# Replacing residues in an antibody Fv against molybdopterin synthase sulfur carrier subunit

The target was molybdopterin synthase sulfur carrier subunit: MPKVTVRYWAAAKAAAGVAEEPYDADTLADALAAVRARHPGELTRVLQRCSFLVDGDPVGTRAHETVRLAEGGTVEVLPPFAGG

The starting antibody Fv was: VH: QVQLQESGPGLVKPSQTLSLTCSFSGFSVSSKTSTLGWIRQPSGKGLEWLAYIIGRALIIYNPSLKSRLTISKDTSKNQVSLKITSVTAADTAVYFCARAYEFLPEYWGQGTLVTVSS VL: DIQMTQSTSSLSASVGDRVTITCRASQRIHKELAWYQQKPGKAVKLLIYYADKLQSGVPSRFSGSGSGTDYTLTISSLQQEDFATYFCQQGYTSSTTFGQGTKLEIK

In silico complex, binder last:
Amino acid sequence: MPKVTVRYWAAAKAAAGVAEEPYDADTLADALAAVRARHPGELTRVLQRCSFLVDGDPVGTRAHETVRLAEGGTVEVLPPFAGG
Amino acid sequence: QVQLQESGPGLVKPSQTLSLTCSFSGFSVSSKTSTLGWIRQPSGKGLEWLAYIIGRALIIYNPSLKSRLTISKDTSKNQVSLKITSVTAADTAVYFCARAYEFLPEYWGQGTLVTVSS
Amino acid sequence: DIQMTQSTSSLSASVGDRVTITCRASQRIHKELAWYQQKPGKAVKLLIYYADKLQSGVPSRFSGSGSGTDYTLTISSLQQEDFATYFCQQGYTSSTTFGQGTKLEIK
């Protein structure tokens, strides 16, 4: 499984209580499931409305299980925003 | 070291399109995790955020101005641009470009004054 | 949108004074707050980020504090070069908003 860094921005960082964390996951769906398991409270609720970048690329409306992660890659977790 | 330089028209007539360019040195606009954007300040007034472009192409506009704004990035020239359509006197301001850490502008240009006048 | 309020629009003080400038957010922003210095004809300068962290190259007489909705910028011993306008800014949401500014005038 690729080792990735999940980085939380702004309100997501406040909910996570930490700026970033490492995870081992093959897909975005698996990484986010691990994030929810580690953070079952406020971050899990905030994640429902977050946007994501994988290696700088917006995920958009793609199903998270179809978004593959690369070794040494990053997942940016952005809080909800209006223009989205 | 990071430096930002705005370039703009100085004077624009009402109803025209205002075009601005920000040139970066010491930093590549192709960075995957950077936030680049525009903020303006009307004379004697506070700062107003206009737009961000995040990572490769995630764009966020100030909702009150969204219909008139277009932000774009030119990686070959290491530049970010902003267009504002259908300008009025209310768009008279000093325009700043910035590089932000997340949503906190860290580096700013010196600003360029744009006056909208007939 | 999160409104940022600086209740004082201008403030006069003497060199050597301790000065505080306050900023209130319309909701909790969890220290996602920055302070900026603006001087005429110069680039805006970041002083403090994450409510209380000093930006590199900023004199240690500047400090920030606060949590929740209430934040302060403090200049412990005012210098001649500190004449400027000071803005707070929230980065808790992508719809970035700024306080109205506080103009610091030196007597």
């Amino acid at each position: 499984m690729p080792k990735v860094t999940v980085r939380y921005w702004a309100a997501a960082k406040a909910a996570a209580g930490v700026a970033e964390e490492p995870y081992d996951a093959d897909t975005l769906a698996d990484a986010l499931a691990a994030v929810r398991a580690r953070h079952p409270g406020e971050l899990t609720r905030v994640l429902q409305r977050c946007s994501f970048l994988v290696d700088g690329d917006p995920v958009g409306t793609r199903a998270h299980e179809t978004v593959r992660l690369a070794e040494g890659g990053t997942v940016e977790v952005l809080p909800p925003f209006a223009g989205g | 070291q990071v430096q930002l330089q705005e370039s703009g028209p100085g004077l624009v007539k009402p109803s025209q399109t205002l075009s601005l360019t920000c040139s970066f040195s010491g930093f590549s606009v192709s960075s995957k995790t950077s936030t680049l954007g525009w903020i303006r300040q009307p004379s004697g007034k506070g700062l107003e955020w206009l737009a961000y472009i995040i990572g490769r192409a995630l764009i966020i506009y100030n909702p009150s101005l969204k219909s008139r704004l277009t932000i774009s990035k030119d990686t070959s020239k290491n530049q970010v641009s902003l267009k504002i359509t259908s300008v009025t006197a209310a768009d008279t301001a000093v325009y700043f470009c910035a590089r932000a850490y997340e949503f906190l502008p860290e580096y700013w240009g010196q600003g360029t004054l744009v006056t909208v006048s007939s | 949108d999160i409104q940022m309020t600086q209740s004082t629009s201008s403030l006069s003080a003497s060199v050597g004074d301790r000065v505080t400038i306050t900023c209130r957010a319309s909701q909790r922003i969890h220290k996602e707050l920055a302070w900026y210095q603006q001087k005429p004809g110069k680039a805006v300068k970041l002083l403090i980020y994450y409510a209380d962290k000093l930006q590199s190259g900023v004199p240690s007489r500047f400090s920030g504090s606060g949590s929740g909705t209430d934040y302060t910028l403090t200049i412990s011993s005012l210098q001649q070069e500190d004449f400027a306008t000071y803005f707070c800014q929230q980065g808790y949401t992508s719809s970035t908003t700024f306080g109205q500014g506080t103009k610091l005038e030196i007597k």

Numbering runs sequentially along each chain, without an antibody scheme. Antibody residues are marked VH or VL, and all others belong to the target. All structures and outcomes described here were computed predictions, unverified by experiment.

In the starting model, CDR-H3 lay against target Trp9, Ala10 and Pro79, while VH Glu102 and VL Glu32 formed salt bridges with Lys13. CDR-H2 covered hydrophobic Leu53, Leu78 and Phe81 and reached acidic Asp57, and CDR-L3 touched Ala11 and Phe81. Each candidate was made from, and compared with, the best design so far, called the parent.

## VL p.Tyr92Phe

Here VL p.Tyr92Phe kept predicted binding steady, and the parent was retained. The CDR-L3 tyrosine had rested on target Ala11 and shared a backbone hydrogen bond with it. Phenylalanine lost that bond but touched both Ala10 and Ala11, and the hydroxyl seemed dispensable.

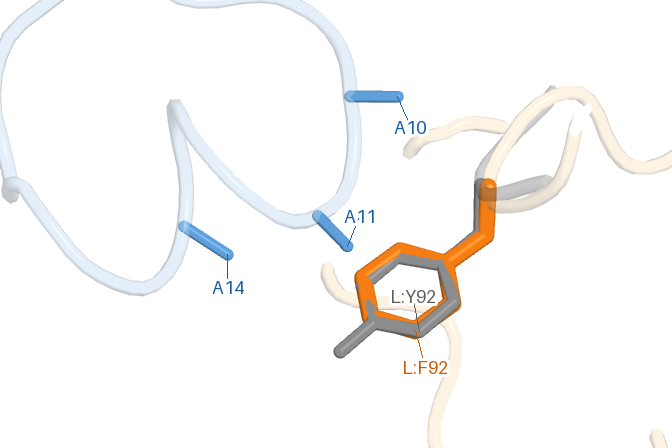
VL p.Tyr92Phe is shown with the old side chain gray, the new one orange, and target Ala10, Ala11 and Ala14 blue. Throughout, dashed lines are the polar contacts of just the one model drawn; the text goes by what most predictions agree on, which may be fewer bonds.

## VL p.Ser94Ala

In silico, the VL p.Ser94Ala variant's predicted affinity improved, and it became the parent. This CDR-L3 position met target Phe81 before and after, while VL Tyr92 gained contact with Ala10. A methyl group probably suited the aromatic ring better than a hydroxyl, which is costly to shield from water.

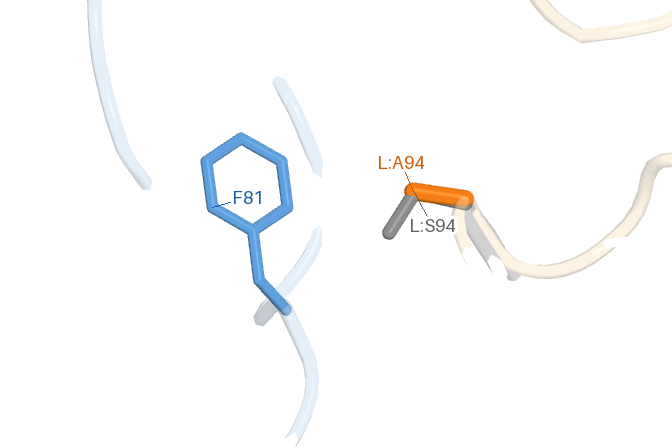
VL p.Ser94Ala is shown beside target Phe81.

## VH p.Lys32Asn and VH p.Ala57Tyr

Carrying VH p.Lys32Asn and VH p.Ala57Tyr, the modelled complex appeared less stable, and the candidate was dropped. In CDR-H1, lysine had leaned on target Asp55, whereas asparagine hydrogen-bonded to its backbone and touched Gly56. In CDR-H2, tyrosine covered Pro58, which alanine had only grazed. VL Tyr92 lost its bond to Ala11, but that loss had been tolerated earlier, so the contacts left the decline unexplained.

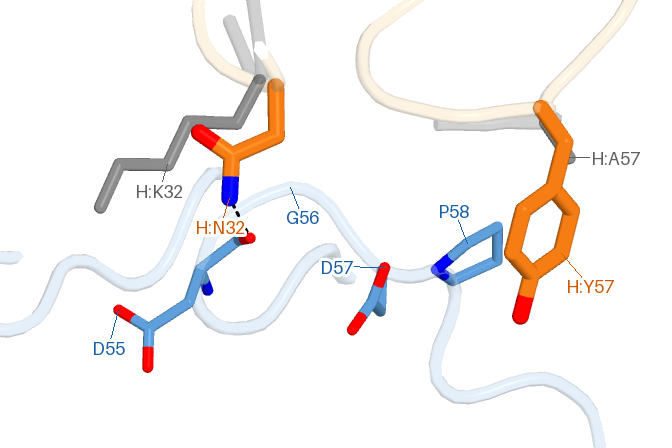
VH p.Lys32Asn and VH p.Ala57Tyr are shown along target Asp55 to Pro58.

## VH p.Arg56Asn and VL p.Gly91Ala

Here VH p.Arg56Asn with VL p.Gly91Ala lowered predicted binding, and neither was kept. The CDR-H2 asparagine preserved arginine's backbone bond to target Gly56 but offered Asp57 a hydrogen bond in place of a salt bridge. VL residue 91 still only brushed Ala10, and VL Tyr92 lost contact with that alanine. Losing the charge pair was a plausible cause, though neither replacement was tested alone.

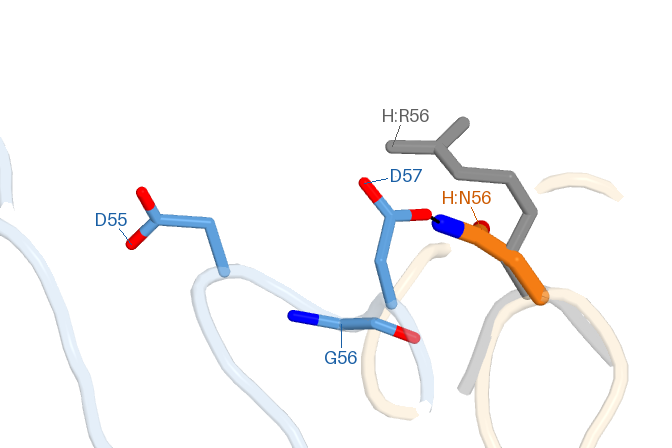
VH p.Arg56Asn is shown with target Asp55, Gly56 and Asp57.

## VH p.Ile60His

The VH p.Ile60His variant's computed affinity declined, so the parent stayed. Both side chains reached target Phe81 from CDR-H2. With the partner unchanged, the likely difference was chemical: histidine's polar ring may have matched this hydrophobic surface less well.

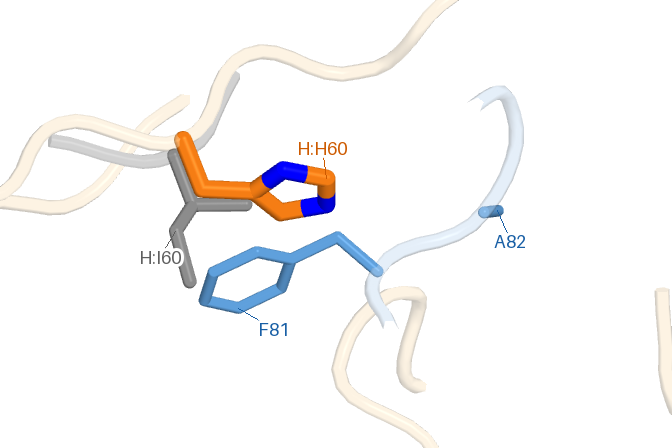
VH p.Ile60His is shown near target Phe81 and Ala82.

## VH p.Lys32Val and VH p.Arg56Lys

With VH p.Lys32Val and VH p.Arg56Lys, the modelled complex appeared about as stable as the parent's, and the parent was retained. Valine touched target Asp55 as before and added Gly56, while VH Leu58 lost contact with Pro58. The new lysine kept both the backbone bond to Gly56 and the salt bridge to Asp57. Set beside the asparagine result, this suggested that positive charge mattered more than arginine's shape.

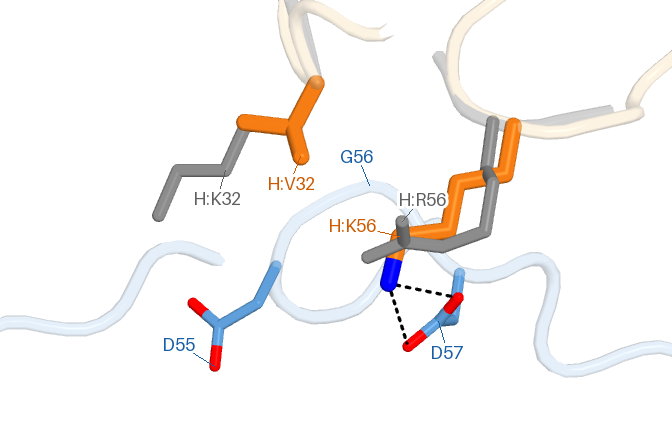
VH p.Arg56Lys and VH p.Lys32Val are shown with target Asp55, Gly56 and Asp57.

## VH p.Ile54Leu and VH p.Glu102Tyr

Here VH p.Ile54Leu with VH p.Glu102Tyr lowered predicted binding sharply, and both were discarded. In the parent, the isoleucine lay against target Trp9 and Leu78, while the glutamate touched Trp9, bonded to the Ala10 backbone and paired with Lys13. The candidate could not be placed reliably, so its contacts were unknown. Lost charge, added bulk or altered branching could each have contributed.

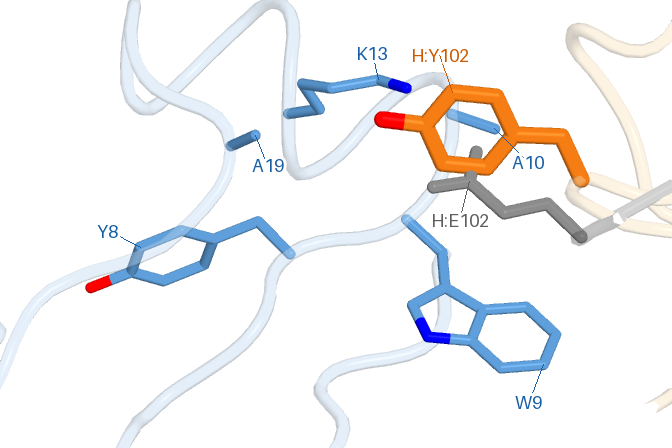
VH p.Glu102Tyr is laid onto the parent's pose near target Tyr8, Trp9, Ala10 and Lys13.

## VH p.Tyr101Arg and VL p.Tyr92Trp

The predicted affinity of the variant with VH p.Tyr101Arg and VL p.Tyr92Trp fell far below the parent's, and it was set aside. The CDR-H3 tyrosine had skimmed target Arg7, and arginine found no lasting partner. Tryptophan extended to Ala14 but lost the backbone bond to Ala11. Elsewhere, VH Phe103 exchanged Ala10 for Phe81, VH Ile54 left Leu78, and VH Leu58 left Pro58. The larger ring, or repulsion near Arg7, may have shifted the interface.

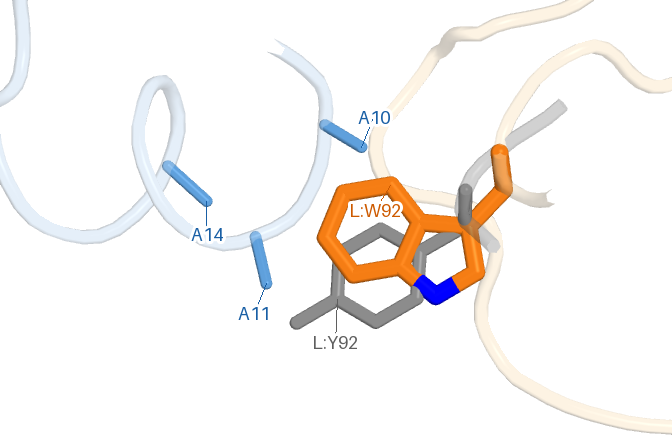
VL p.Tyr92Trp is shown with target Ala10, Ala11 and Ala14.

## VH p.Lys32Arg and VH p.Ile60Ser

Carrying VH p.Lys32Arg and VH p.Ile60Ser, the complex was predicted to be less stable, and the parent stayed. Where lysine had rested on target Asp55, arginine bonded to its backbone, touched Gly56 and formed a salt bridge with Asp57. Serine gave up isoleucine's contact with Phe81, although VH Ile54 now reached that ring. Lost hydrophobic bulk at VH position 60 may have outweighed the new polar contacts.

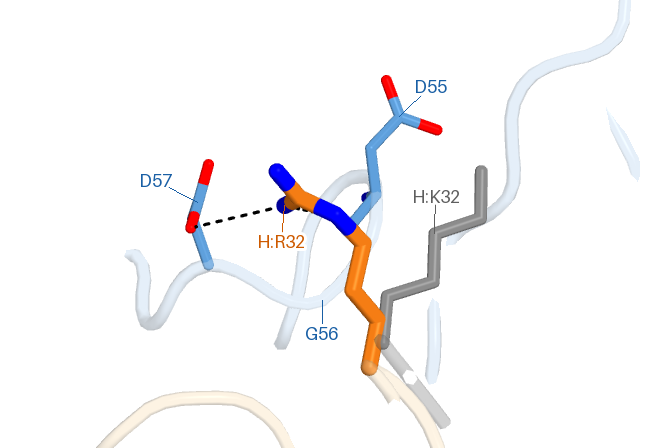
VH p.Lys32Arg is shown beside target Asp55, Gly56 and Asp57.

## VH p.Gly55Asp and VL p.Glu32Arg

Here VH p.Gly55Asp with VL p.Glu32Arg greatly weakened predicted binding, and the pair was dropped. The CDR-H2 glycine had lightly touched target Leu53 and Gly56, and the CDR-L1 glutamate had met Ala10 and paired with Lys13. No dependable arrangement emerged for the candidate. Either replacement could have brought like charges together: arginine near Lys13, or aspartate near Asp55 and Asp57.

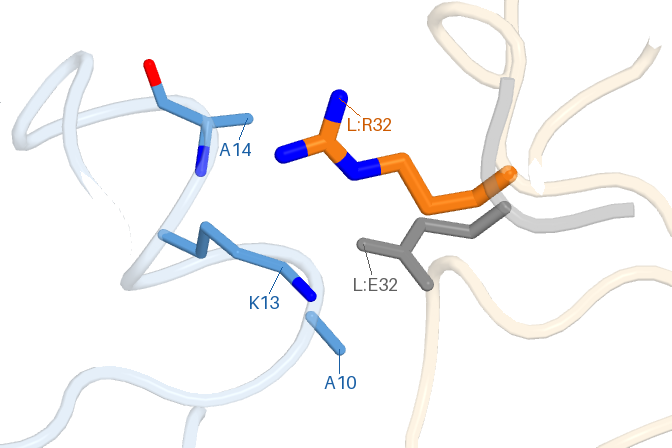
VL p.Glu32Arg is laid onto the parent's pose beside target Ala10, Lys13 and Ala14.

## VH p.Ile60Tyr and VL p.Thr93Val

In silico, VH p.Ile60Tyr with VL p.Thr93Val improved predicted affinity, and this candidate became the parent. Tyrosine kept target Phe81 and added Leu78. In CDR-L3, valine settled against Phe81 and Ala82, where threonine had made no persistent contact. Framework residues VH Trp49 and VH Pro63 also met Phe81, and VH Thr33 reached Glu76, although VH Ile54 lost Leu78 and VL Tyr92 lost Ala10. Fuller enclosure of Phe81 probably helped, but the credit could not be divided.

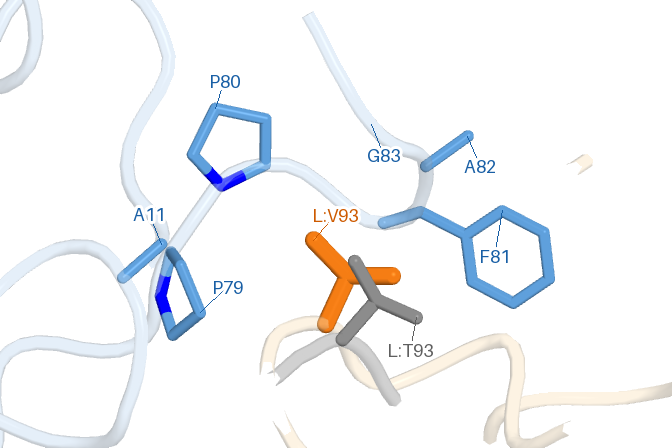
VL p.Thr93Val is shown with target Ala11 and Pro79 to Gly83.

## VH p.Glu102Arg

Carrying VH p.Glu102Arg, the modelled complex appeared less stable, so glutamate was kept. In this parent it had formed salt bridges with target Arg7 and Lys13 and bonded to the Ala10 backbone. Arginine stayed on Trp9 but traded those links for a bond to the Tyr8 backbone. VH Lys32 also lost Asp55, and VH Tyr101 lost a hydrogen bond to Arg7. This basic patch appeared to prefer an acidic partner.

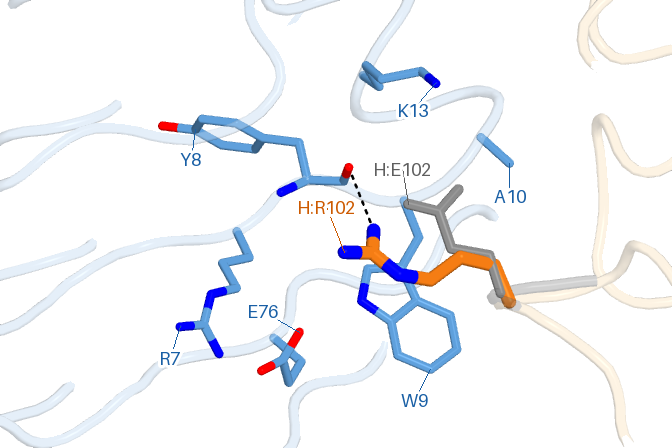
VH p.Glu102Arg is shown among target Arg7, Tyr8, Trp9, Ala10, Lys13 and Glu76.

## VH p.Thr35Val and VH p.Pro105Ile

Here VH p.Thr35Val with VH p.Pro105Ile raised predicted binding, and both were carried forward. The CDR-H1 threonine had scarcely reached target Trp9, whereas valine, similar in shape but nonpolar, packed against it. VH residue 105, in CDR-H3, had no consistent target contact in either form, so any effect was presumably indirect. VH Ile54 regained Leu78, VH Tyr60 hydrogen-bonded to Ser51, and VL Ala94 gained a backbone bond to Pro80, while VH Phe103 lost Ala10. Either replacement could have adjusted the fit.

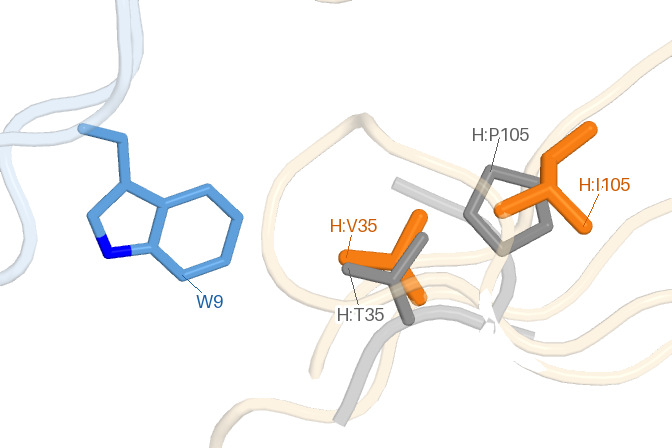
VH p.Thr35Val and VH p.Pro105Ile are shown with target Trp9.

## VH p.Phe103Tyr

The VH p.Phe103Tyr variant's computed affinity declined, and phenylalanine was retained. That CDR-H3 ring had sat against target Trp9, Leu78 and Pro79. Tyrosine exchanged Leu78 for Ala10 and bonded to the Pro79 backbone. VH Tyr60 gained contacts with Leu78 and Pro80, but both it and VH Trp49 lost Phe81. Accommodating the hydroxyl seemed to cost more in packing than the new bonds returned.

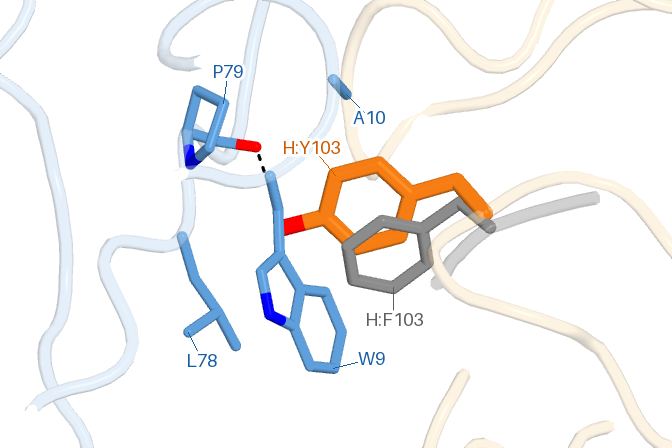
VH p.Phe103Tyr is shown with target Trp9, Ala10, Leu78 and Pro79.

## VH p.Ala57Gly and VH p.Tyr101His

Carrying VH p.Ala57Gly and VH p.Tyr101His, the modelled complex appeared about as stable as before, and the parent stayed. Glycine, like alanine, only grazed target Pro58, and neither tyrosine nor histidine engaged the target steadily. VH Leu58 gained contact with Leu78 without evident benefit. Both replaced positions seemed peripheral in this parent.

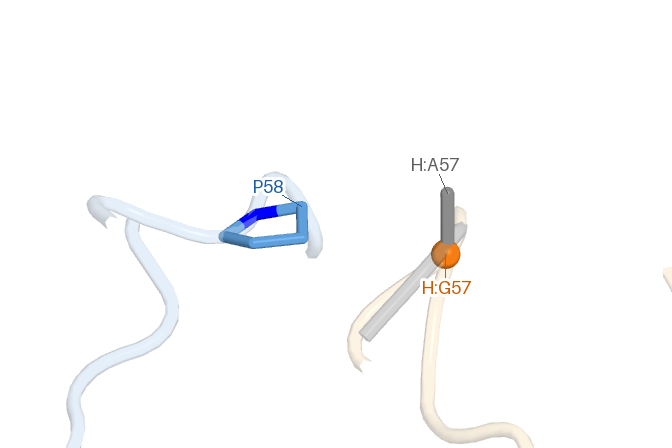
VH p.Ala57Gly is shown beside target Pro58.

## The final design

The best design combined VH p.Thr35Val, VH p.Ile60Tyr, VH p.Pro105Ile, VL p.Thr93Val and VL p.Ser94Ala. Its predicted binding was far better than the starting design's, and its interface was modelled with confidence.

Its sequence was: VH: QVQLQESGPGLVKPSQTLSLTCSFSGFSVSSKTSVLGWIRQPSGKGLEWLAYIIGRALIYYNPSLKSRLTISKDTSKNQVSLKITSVTAADTAVYFCARAYEFLIEYWGQGTLVTVSS VL: DIQMTQSTSSLSASVGDRVTITCRASQRIHKELAWYQQKPGKAVKLLIYYADKLQSGVPSRFSGSGSGTDYTLTISSLQQEDFATYFCQQGYVASTTFGQGTKLEIK

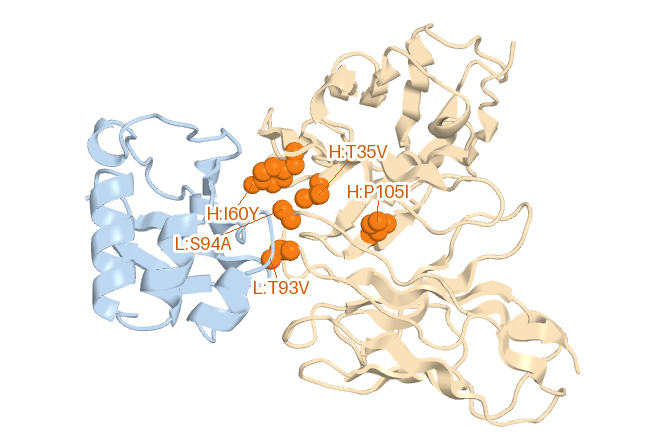
The whole final complex is shown with the target pale blue, the Fv pale orange, and side chains that differ from the start as orange spheres.

## What the target wanted from a binder

The predictions favored hydrophobic cover for target Phe81 and Trp9. Around Phe81, that meant compact nonpolar side chains at VL Val93 and VL Ala94 and a large ring at VH Tyr60, supported by backbone hydrogen bonds from CDR-L3. Around Trp9, it meant aliphatic VH Val35 and VH Ile54 and the plain aromatic ring of VH Phe103. They also favored complementary charges: acids at VH 102 and VL 32 facing Lys13, and arginine or lysine at VH 56 facing Asp57. Several of these preferences rested on paired replacements and remained tentative.

Single replacements argued against histidine at VH 60, arginine at VH 102 and tyrosine at VH 103. Paired ones cast doubt on serine at VH 60, bulky rings at VH 57 and VH 102, tryptophan at VL 92, and like charges near Lys13 or the acidic loop. Throughout, a new hydrogen bond or salt bridge was a poor guide to predicted affinity when it came with the loss of existing packing or charge pairs.